An exposed β-strand offers a binder a row of backbone hydrogen bonds, but almost any other strand could supply the matching groups. The chemical problem is to make one pairing preferable to the rest, using side chains that suit a surface where charged, polar and oily residues sit side by side. The target here, a bacterial ribonucleoside-diphosphate reductase, presented such a site. All structures and binding outcomes below were computational estimates, and none was measured.

Target sequence: MTRDRLPDTREAITFKTTIDGKRKVYLTVGFYPDGRIGEVFLKMDKQGKTSRGTLDCFAIAVSWLLQEGVDAREIVDKFKYQRFEPEGRTTDKEITEDGTERPMVVTSPIDWAMKKIEQILDRGKSG

Starting 86-residue minibinder: MTPLELLKELFKEAGKDFIPEALIVTEKNGDVLSATPVFEVKGKEYSLNVPDDKEERDAVVGAFQYLMENDLNFEEFEEAIEEILQ

Predicted starting complex, target first:
Amino acid sequence: MTRDRLPDTREAITFKTTIDGKRKVYLTVGFYPDGRIGEVFLKMDKQGKTSRGTLDCFAIAVSWLLQEGVDAREIVDKFKYQRFEPEGRTTDKEITEDGTERPMVVTSPIDWAMKKIEQILDRGKSG
Amino acid sequence: MTPLELLKELFKEAGKDFIPEALIVTEKNGDVLSATPVFEVKGKEYSLNVPDDKEERDAVVGAFQYLMENDLNFEEFEEAIEEILQ
């Protein structure tokens, strides 16, 4: 595989959520010019040293996988539902099978990030 | 009306129902070239059209980023904007 780095000029989206009314989590998603996801960054407010370092390392590893050509949806499927604190109700919304909106409930900051990436991927299909 | 003035009006009107959700940017070497604030009001998603004017863009981006990072009411936001925009 050949790593495909992002260009100097790129589009990015930073998402915010609050998990369990307590912890703010930020996900930045950077895009290749063709619209594919090419990098991610994760940050959590008021995080301890080890937890922040762990999230940073995870985001770096995911970015490497994306740039090596791994399908973003495979990454989502692998890491959704990972469970560790903080977890619970977020300020994000999700659409139920019957089409109603409800608060998104997550099992971890990584679960939240994966669900946000999934939403991005699903919007691209509707286009 | 400037993008910042519009953001202020929307936040003033919506109060606690205003939820900053995302900020879409195009950047080059750390310089923001375009920006679109995305927010919810009563569960519906909206975006703010920001004209291609660097001063107006930088002002609204700075204010919106601050809203994303802090839990503020409108009065607190208004006070904070003056320090951000100096």

The binder's first strand ran antiparallel to the target's, with binder E21, L23, V25 and E27 making backbone hydrogen bonds to target K16, T14, A12 and R10, respectively. M68, on the binder's second helix, rested against target T14 and K16, while binder E40 and D71 formed salt bridges with target K93 and K24. Each step made substitutions in the parent, meaning the best binder design up to that point.

Step 1, T26→N + K28→R, ranked worse than the starting design. Both positions lay on the first strand, where T26 had grazed target T9, R10 and E11, and K28 had leaned on target T9. The variant could not be placed reliably, leaving its contacts unknown. Asparagine suits strands less well than threonine, which may have contributed.

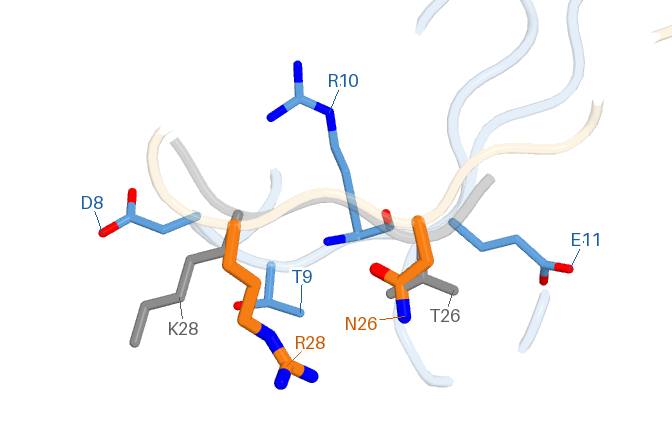
T26→N + K28→R overlaid on the parent's pose, with old side chains in gray, new ones in orange, and target D8, T9, R10 and E11 in blue. The close-ups each come from a single predicted structure, whose polar contacts are dashed; only those that persist from model to model count as bonds in the text.

With A22→S + M68→S in step 2, the modelled interaction got weaker. Binder A22 had sat against target F15, and M68 had covered target T14 and K16. No dependable pose emerged, but small, polar serines plausibly made poor replacements at these nonpolar contacts. The starting design remained the parent.

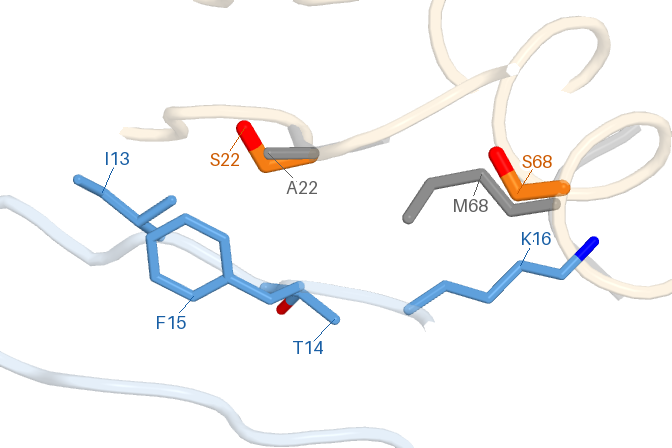
A22→S + M68→S overlaid on the parent's pose, beside target I13, T14, F15 and K16.

Step 3 introduced I24→R + E79→K and ranked far better. On the first strand, I24 had lain across target E11 and I13. Arginine kept that packing and added a salt bridge to E11, its hydrocarbon stem and charged tip suiting a spot where an oily residue adjoins an acid. Position 79, on the third helix, had no lasting target contact before or after, so R24 was the likelier cause, although it was not tested alone. This design became the parent.

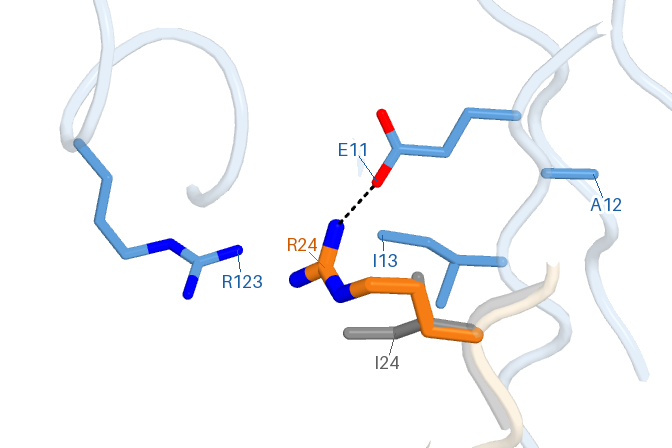
I24→R beside target E11, A12, I13 and R123.

R24→L + E69→K, in step 4, ranked far lower than the new parent. Leucine could not keep the salt bridge to target E11. On the second helix, E69 had brushed target Y26 and K43, so a lysine there may also have met repulsion. With the binding geometry uncertain, neither explanation could be confirmed.

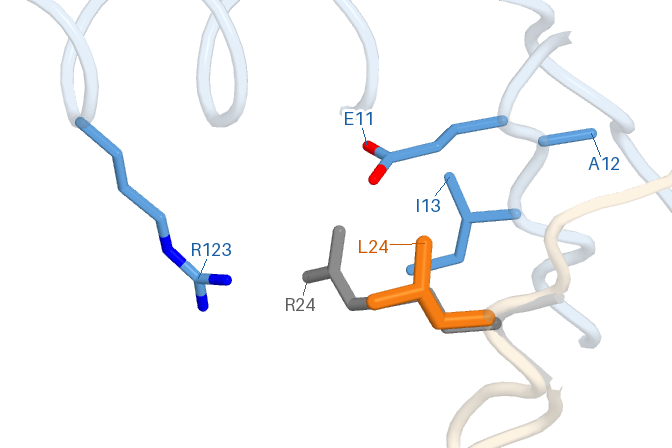
R24→L with target E11, A12, I13 and R123.

Step 5 tried L23→V + L33→I, and the design ranked worse. Valine preserved the backbone hydrogen bond to target T14. On the second strand, position 33 lost a faint contact with target T9, while elsewhere binder E69 settled against target Y26. These small shifts did not clearly explain the decline, and both leucines were retained.

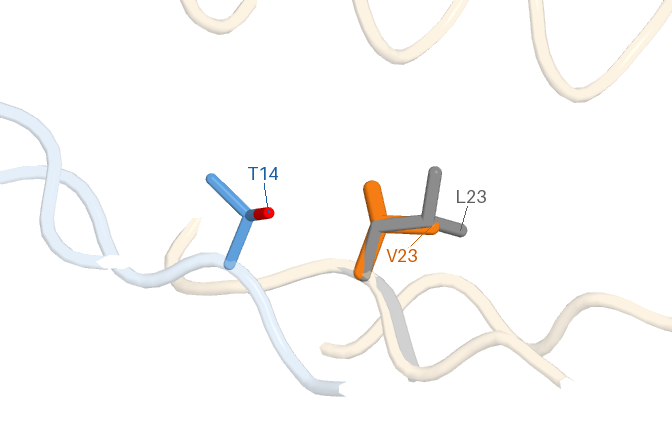
L23→V next to target T14.

In step 6, E27→I + E69→N made the modelled interaction much weaker. In the parent, E27 held target R10 through a backbone hydrogen bond, side-chain packing and a salt bridge. The variant had no trustworthy placement. Losing the acid opposite that arginine was a reasonable suspect, though the helix also lost an acid near target K43.

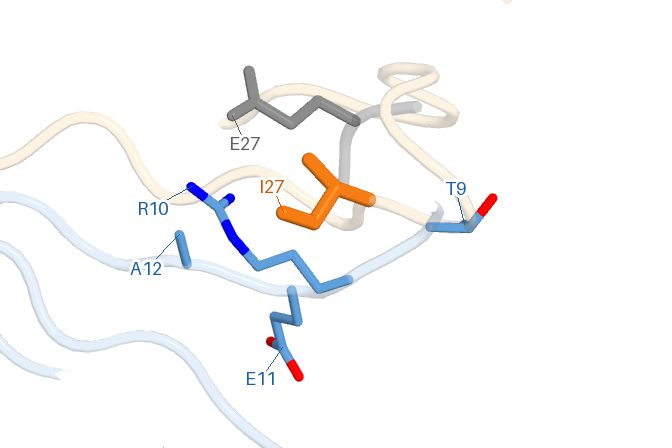
E27→I overlaid on the parent's pose, near target T9, R10, E11 and A12.

Step 7, E21→D + A22→K, ranked far worse. Binder E21 had paired with the backbone of target K16, and A22 had tucked against target F15. Aspartate is a poorer strand former than glutamate, and lysine may have been too long or too polar for alanine's place. The prediction did not settle on a pose that could distinguish these ideas.

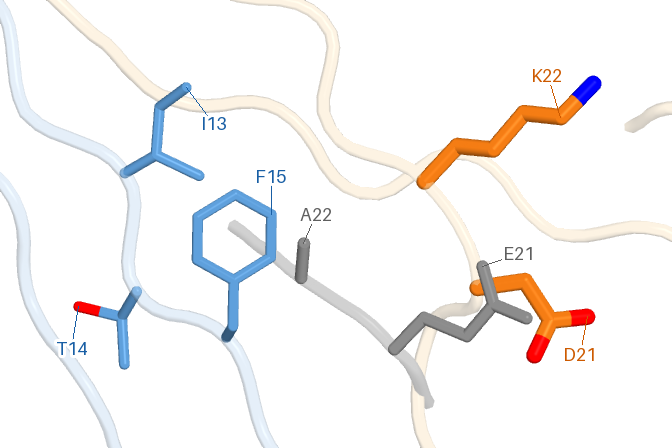
E21→D + A22→K overlaid on the parent's pose, with target I13, T14 and F15.

L23→M + K28→L followed in step 8 and ranked much lower. In the parent's first strand, L23 had bonded to the backbone of target T14, and K28 had rested on target T9. Neither role obviously excluded the new side chain, yet no reliable complex was predicted, so the contacts left this loss unexplained.

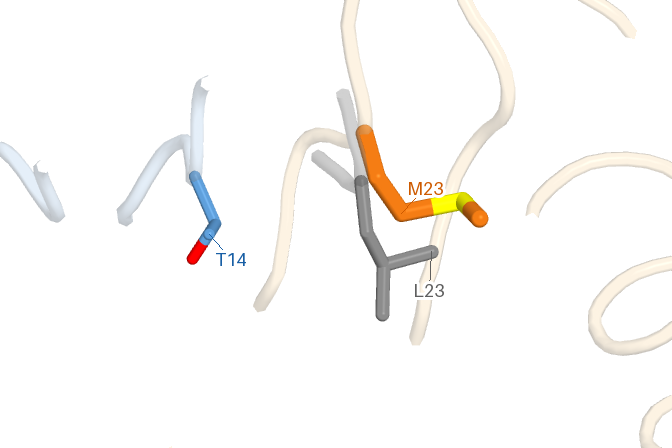
L23→M beside target T14.

Step 9 combined R24→W + D71→K, and the modelled interaction weakened sharply. Tryptophan removed the charge that had paired with target E11, while lysine replaced the loop aspartate that had paired with target K24. The new arrangement was uncertain, but giving up both charge pairings, and perhaps turning the latter into a repulsion, would fit the result.

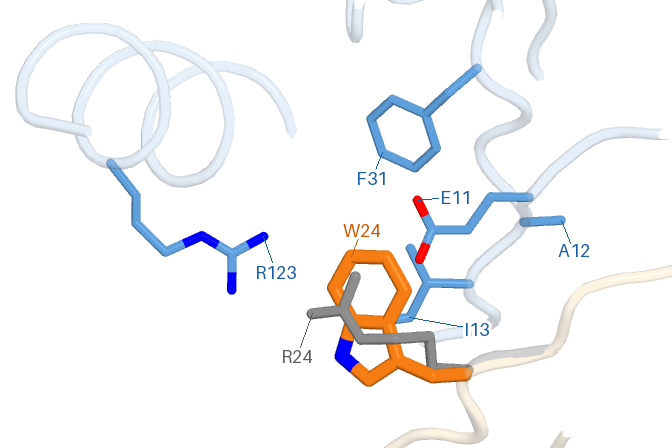
R24→W among target E11, A12, I13, F31 and R123.

For step 10, M68→I + E69→D ranked far worse. This part of the second helix had met target K16 and Y26 through the backbone of M68, with the methionine side chain lying on K16. Branched isoleucine may have fitted less well than flexible methionine, and aspartate favors helices less than glutamate does. There was no convincing pose against which to check either idea.

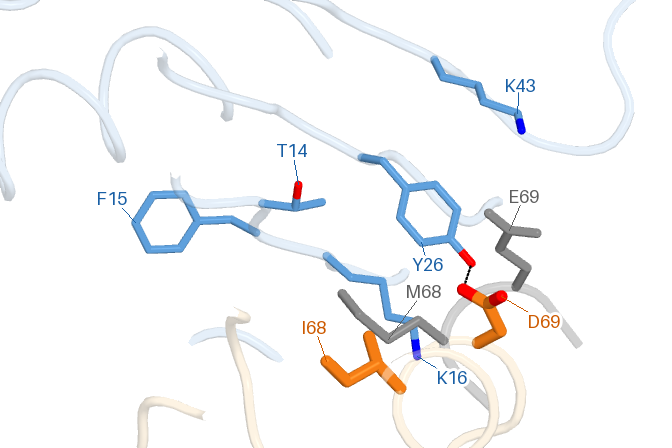
M68→I + E69→D with target T14, F15, K16, Y26 and K43.

Step 11 brought R24→Y + V25→R, which ranked lower. Tyrosine still lay against target I13 but lost both the packing and the salt bridge with target E11. R25 kept valine's contacts with target A12 and added a hydrogen bond to target T14. Further along, binder N29 gained packing against target D8, while binder E27 lost its salt bridge to target R10. The new contacts apparently did not make up for the lost charge pairs.

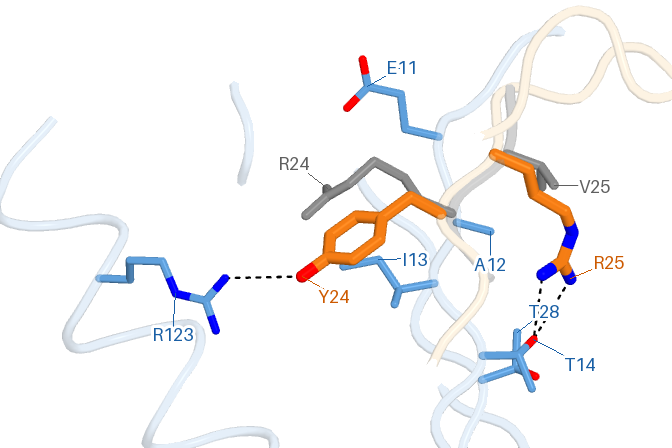
R24→Y + V25→R with target E11, A12, I13, T14, T28 and R123.

After A22→W + L23→I in step 12, the modelled interaction was far weaker. The variant could not be positioned with confidence. Tryptophan may have crowded target F15 where alanine had fitted, in keeping with the losses in the serine and lysine variants, although each of these designs carried a second substitution.

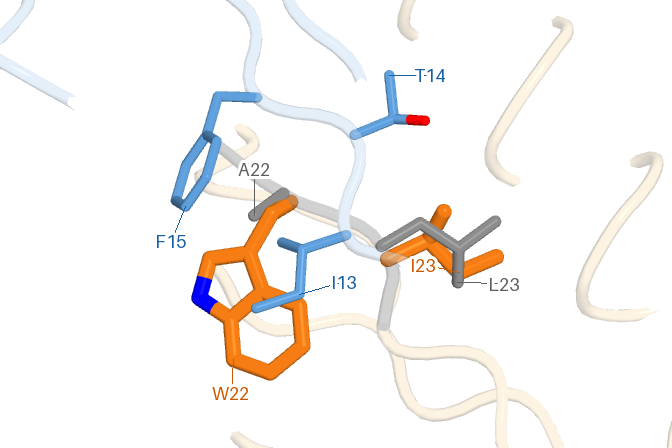
A22→W + L23→I overlaid on the parent's pose, beside target I13, T14 and F15.

Step 13, E27→M + P51→K, ranked much worse. Methionine has roughly glutamate's reach but no charge to offer target R10. P51 sat in a binder loop with no persistent target contact, so any effect of replacing it was probably indirect, perhaps through the fold. The variant's own contacts could not be established.

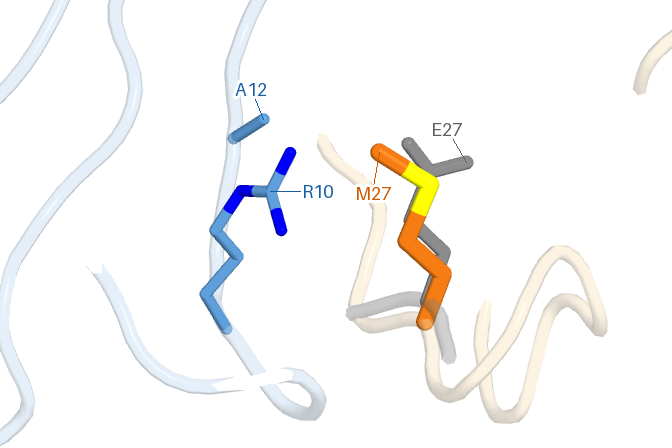
E27→M near target R10 and A12.

In step 14, E21→I + E27→M ranked far lower. Both positions kept their backbone hydrogen bonds, to target K16 and R10. However, M27 lost glutamate's packing and salt bridge with R10, and binder R24 no longer packed against target E11. This suggested that backbone pairing alone was not enough, though the substitutions' separate costs were unknown. The step 3 design was still the parent.

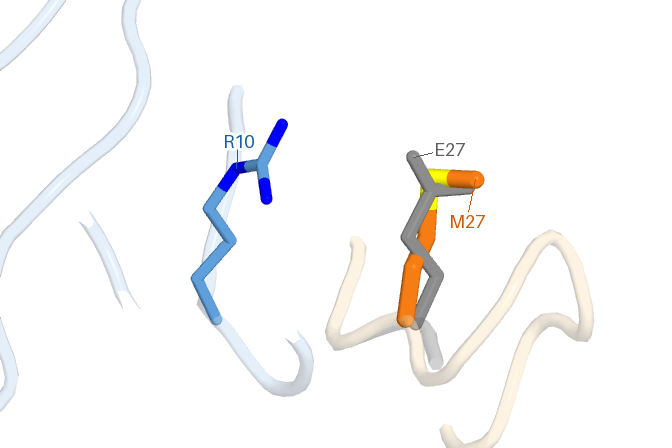
E27→M opposite target R10.

Step 15 made E21→K + N70→D, and the modelled interaction got much stronger. K21 kept the strand pairing with target K16 and added a hydrogen bond to the backbone of target T91. In the starting design, E21 had lain close to the like charge of target D92, so a positive side chain plausibly suited this corner better. In the loop after the second helix, D70 came into light contact with target K24, whereas N70 had lacked a steady partner. Either substitution or both could have helped, and both were carried forward.

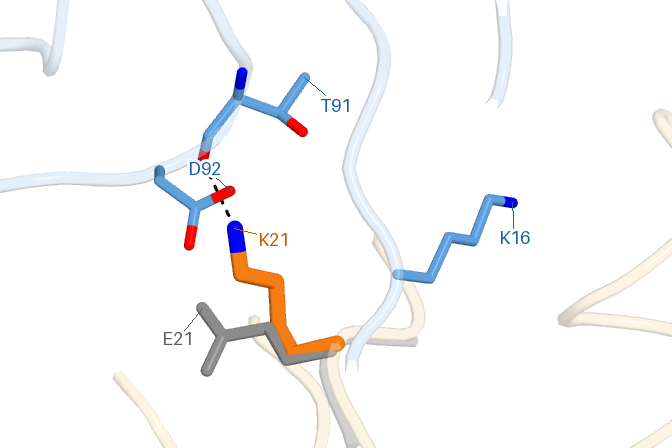
E21→K with target K16, T91 and D92.

N29→G + E55→K, in step 16, ranked higher. In the loop after the first strand, N29 had made a backbone hydrogen bond with target D8, which glycine only skimmed. Position 55, on the second helix, had no stable target contact in either form. Glycine may have eased the turn, but the contacts did not account for the gain. This variant became the parent.

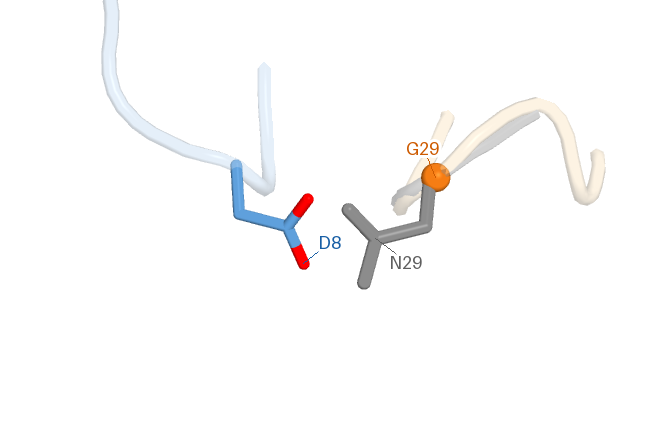
N29→G beside target D8.

Step 17 tested L23→E + E69→I and ranked far worse. E23 retained the backbone hydrogen bond to target T14. At binder position 69, glancing contacts with target K24, Y26 and K43 gave way to a backbone hydrogen bond to K24. Nothing there clearly explained so large a drop, although putting a charge in leucine's place may have disturbed the binder's own packing. The parent was kept.

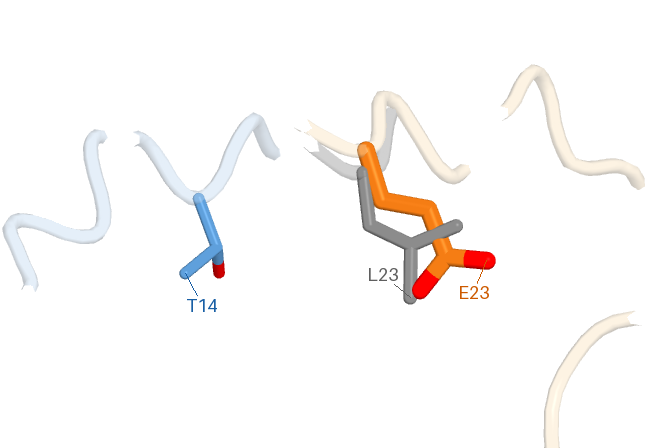
L23→E next to target T14.

The best design overall came from step 16. It carried E21→K + I24→R + N29→G + E55→K + N70→D + E79→K and ranked far better than the start, with a confidently predicted interface.

Final sequence: MTPLELLKELFKEAGKDFIPKALRVTEKGGDVLSATPVFEVKGKEYSLNVPDDKKERDAVVGAFQYLMEDDLNFEEFEKAIEEILQ

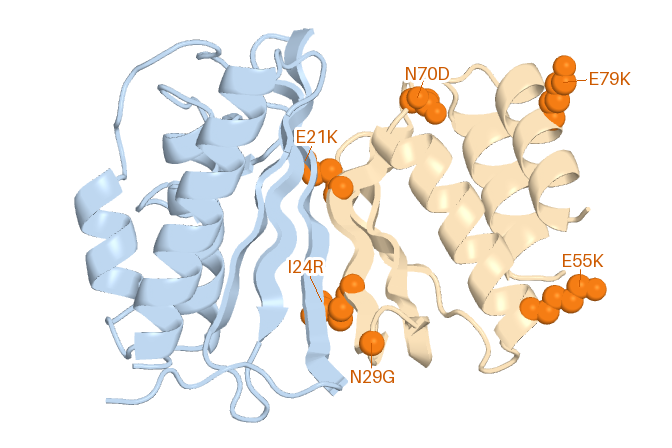
The whole final complex, with the target in pale blue, the binder in pale orange, and side chains that differ from the start as orange spheres.

For this target, the predictions favored a strand paired through the backbone at binder positions 21, 23, 25 and 27, with side chains that complemented the nearby charges. That meant arginine at 24 to span target E11 and I13, glutamate at 27 to meet target R10, and lysine at 21 to reach target T91. Around these, the best design kept a small alanine at 22 against target F15, nonpolar L23 and V25, and K28 against target D8 and T9, followed by glycine in the loop. Beyond the strand, binder M68 lay on target K16, and the acids E40 and D71 paired with target K93 and K24.

The predictions disfavored designs with an uncharged replacement at binder position 24 or 27, a larger or more polar residue at 22, a replacement for L23, serine or isoleucine at 68, or a reversed charge at 71. Every design that altered K28 or E69 also ranked lower. Because substitutions always came in pairs, these preferences remain inferences, best supported at positions 24 and 27, where several different variants pointed to the value of matching the target's charge.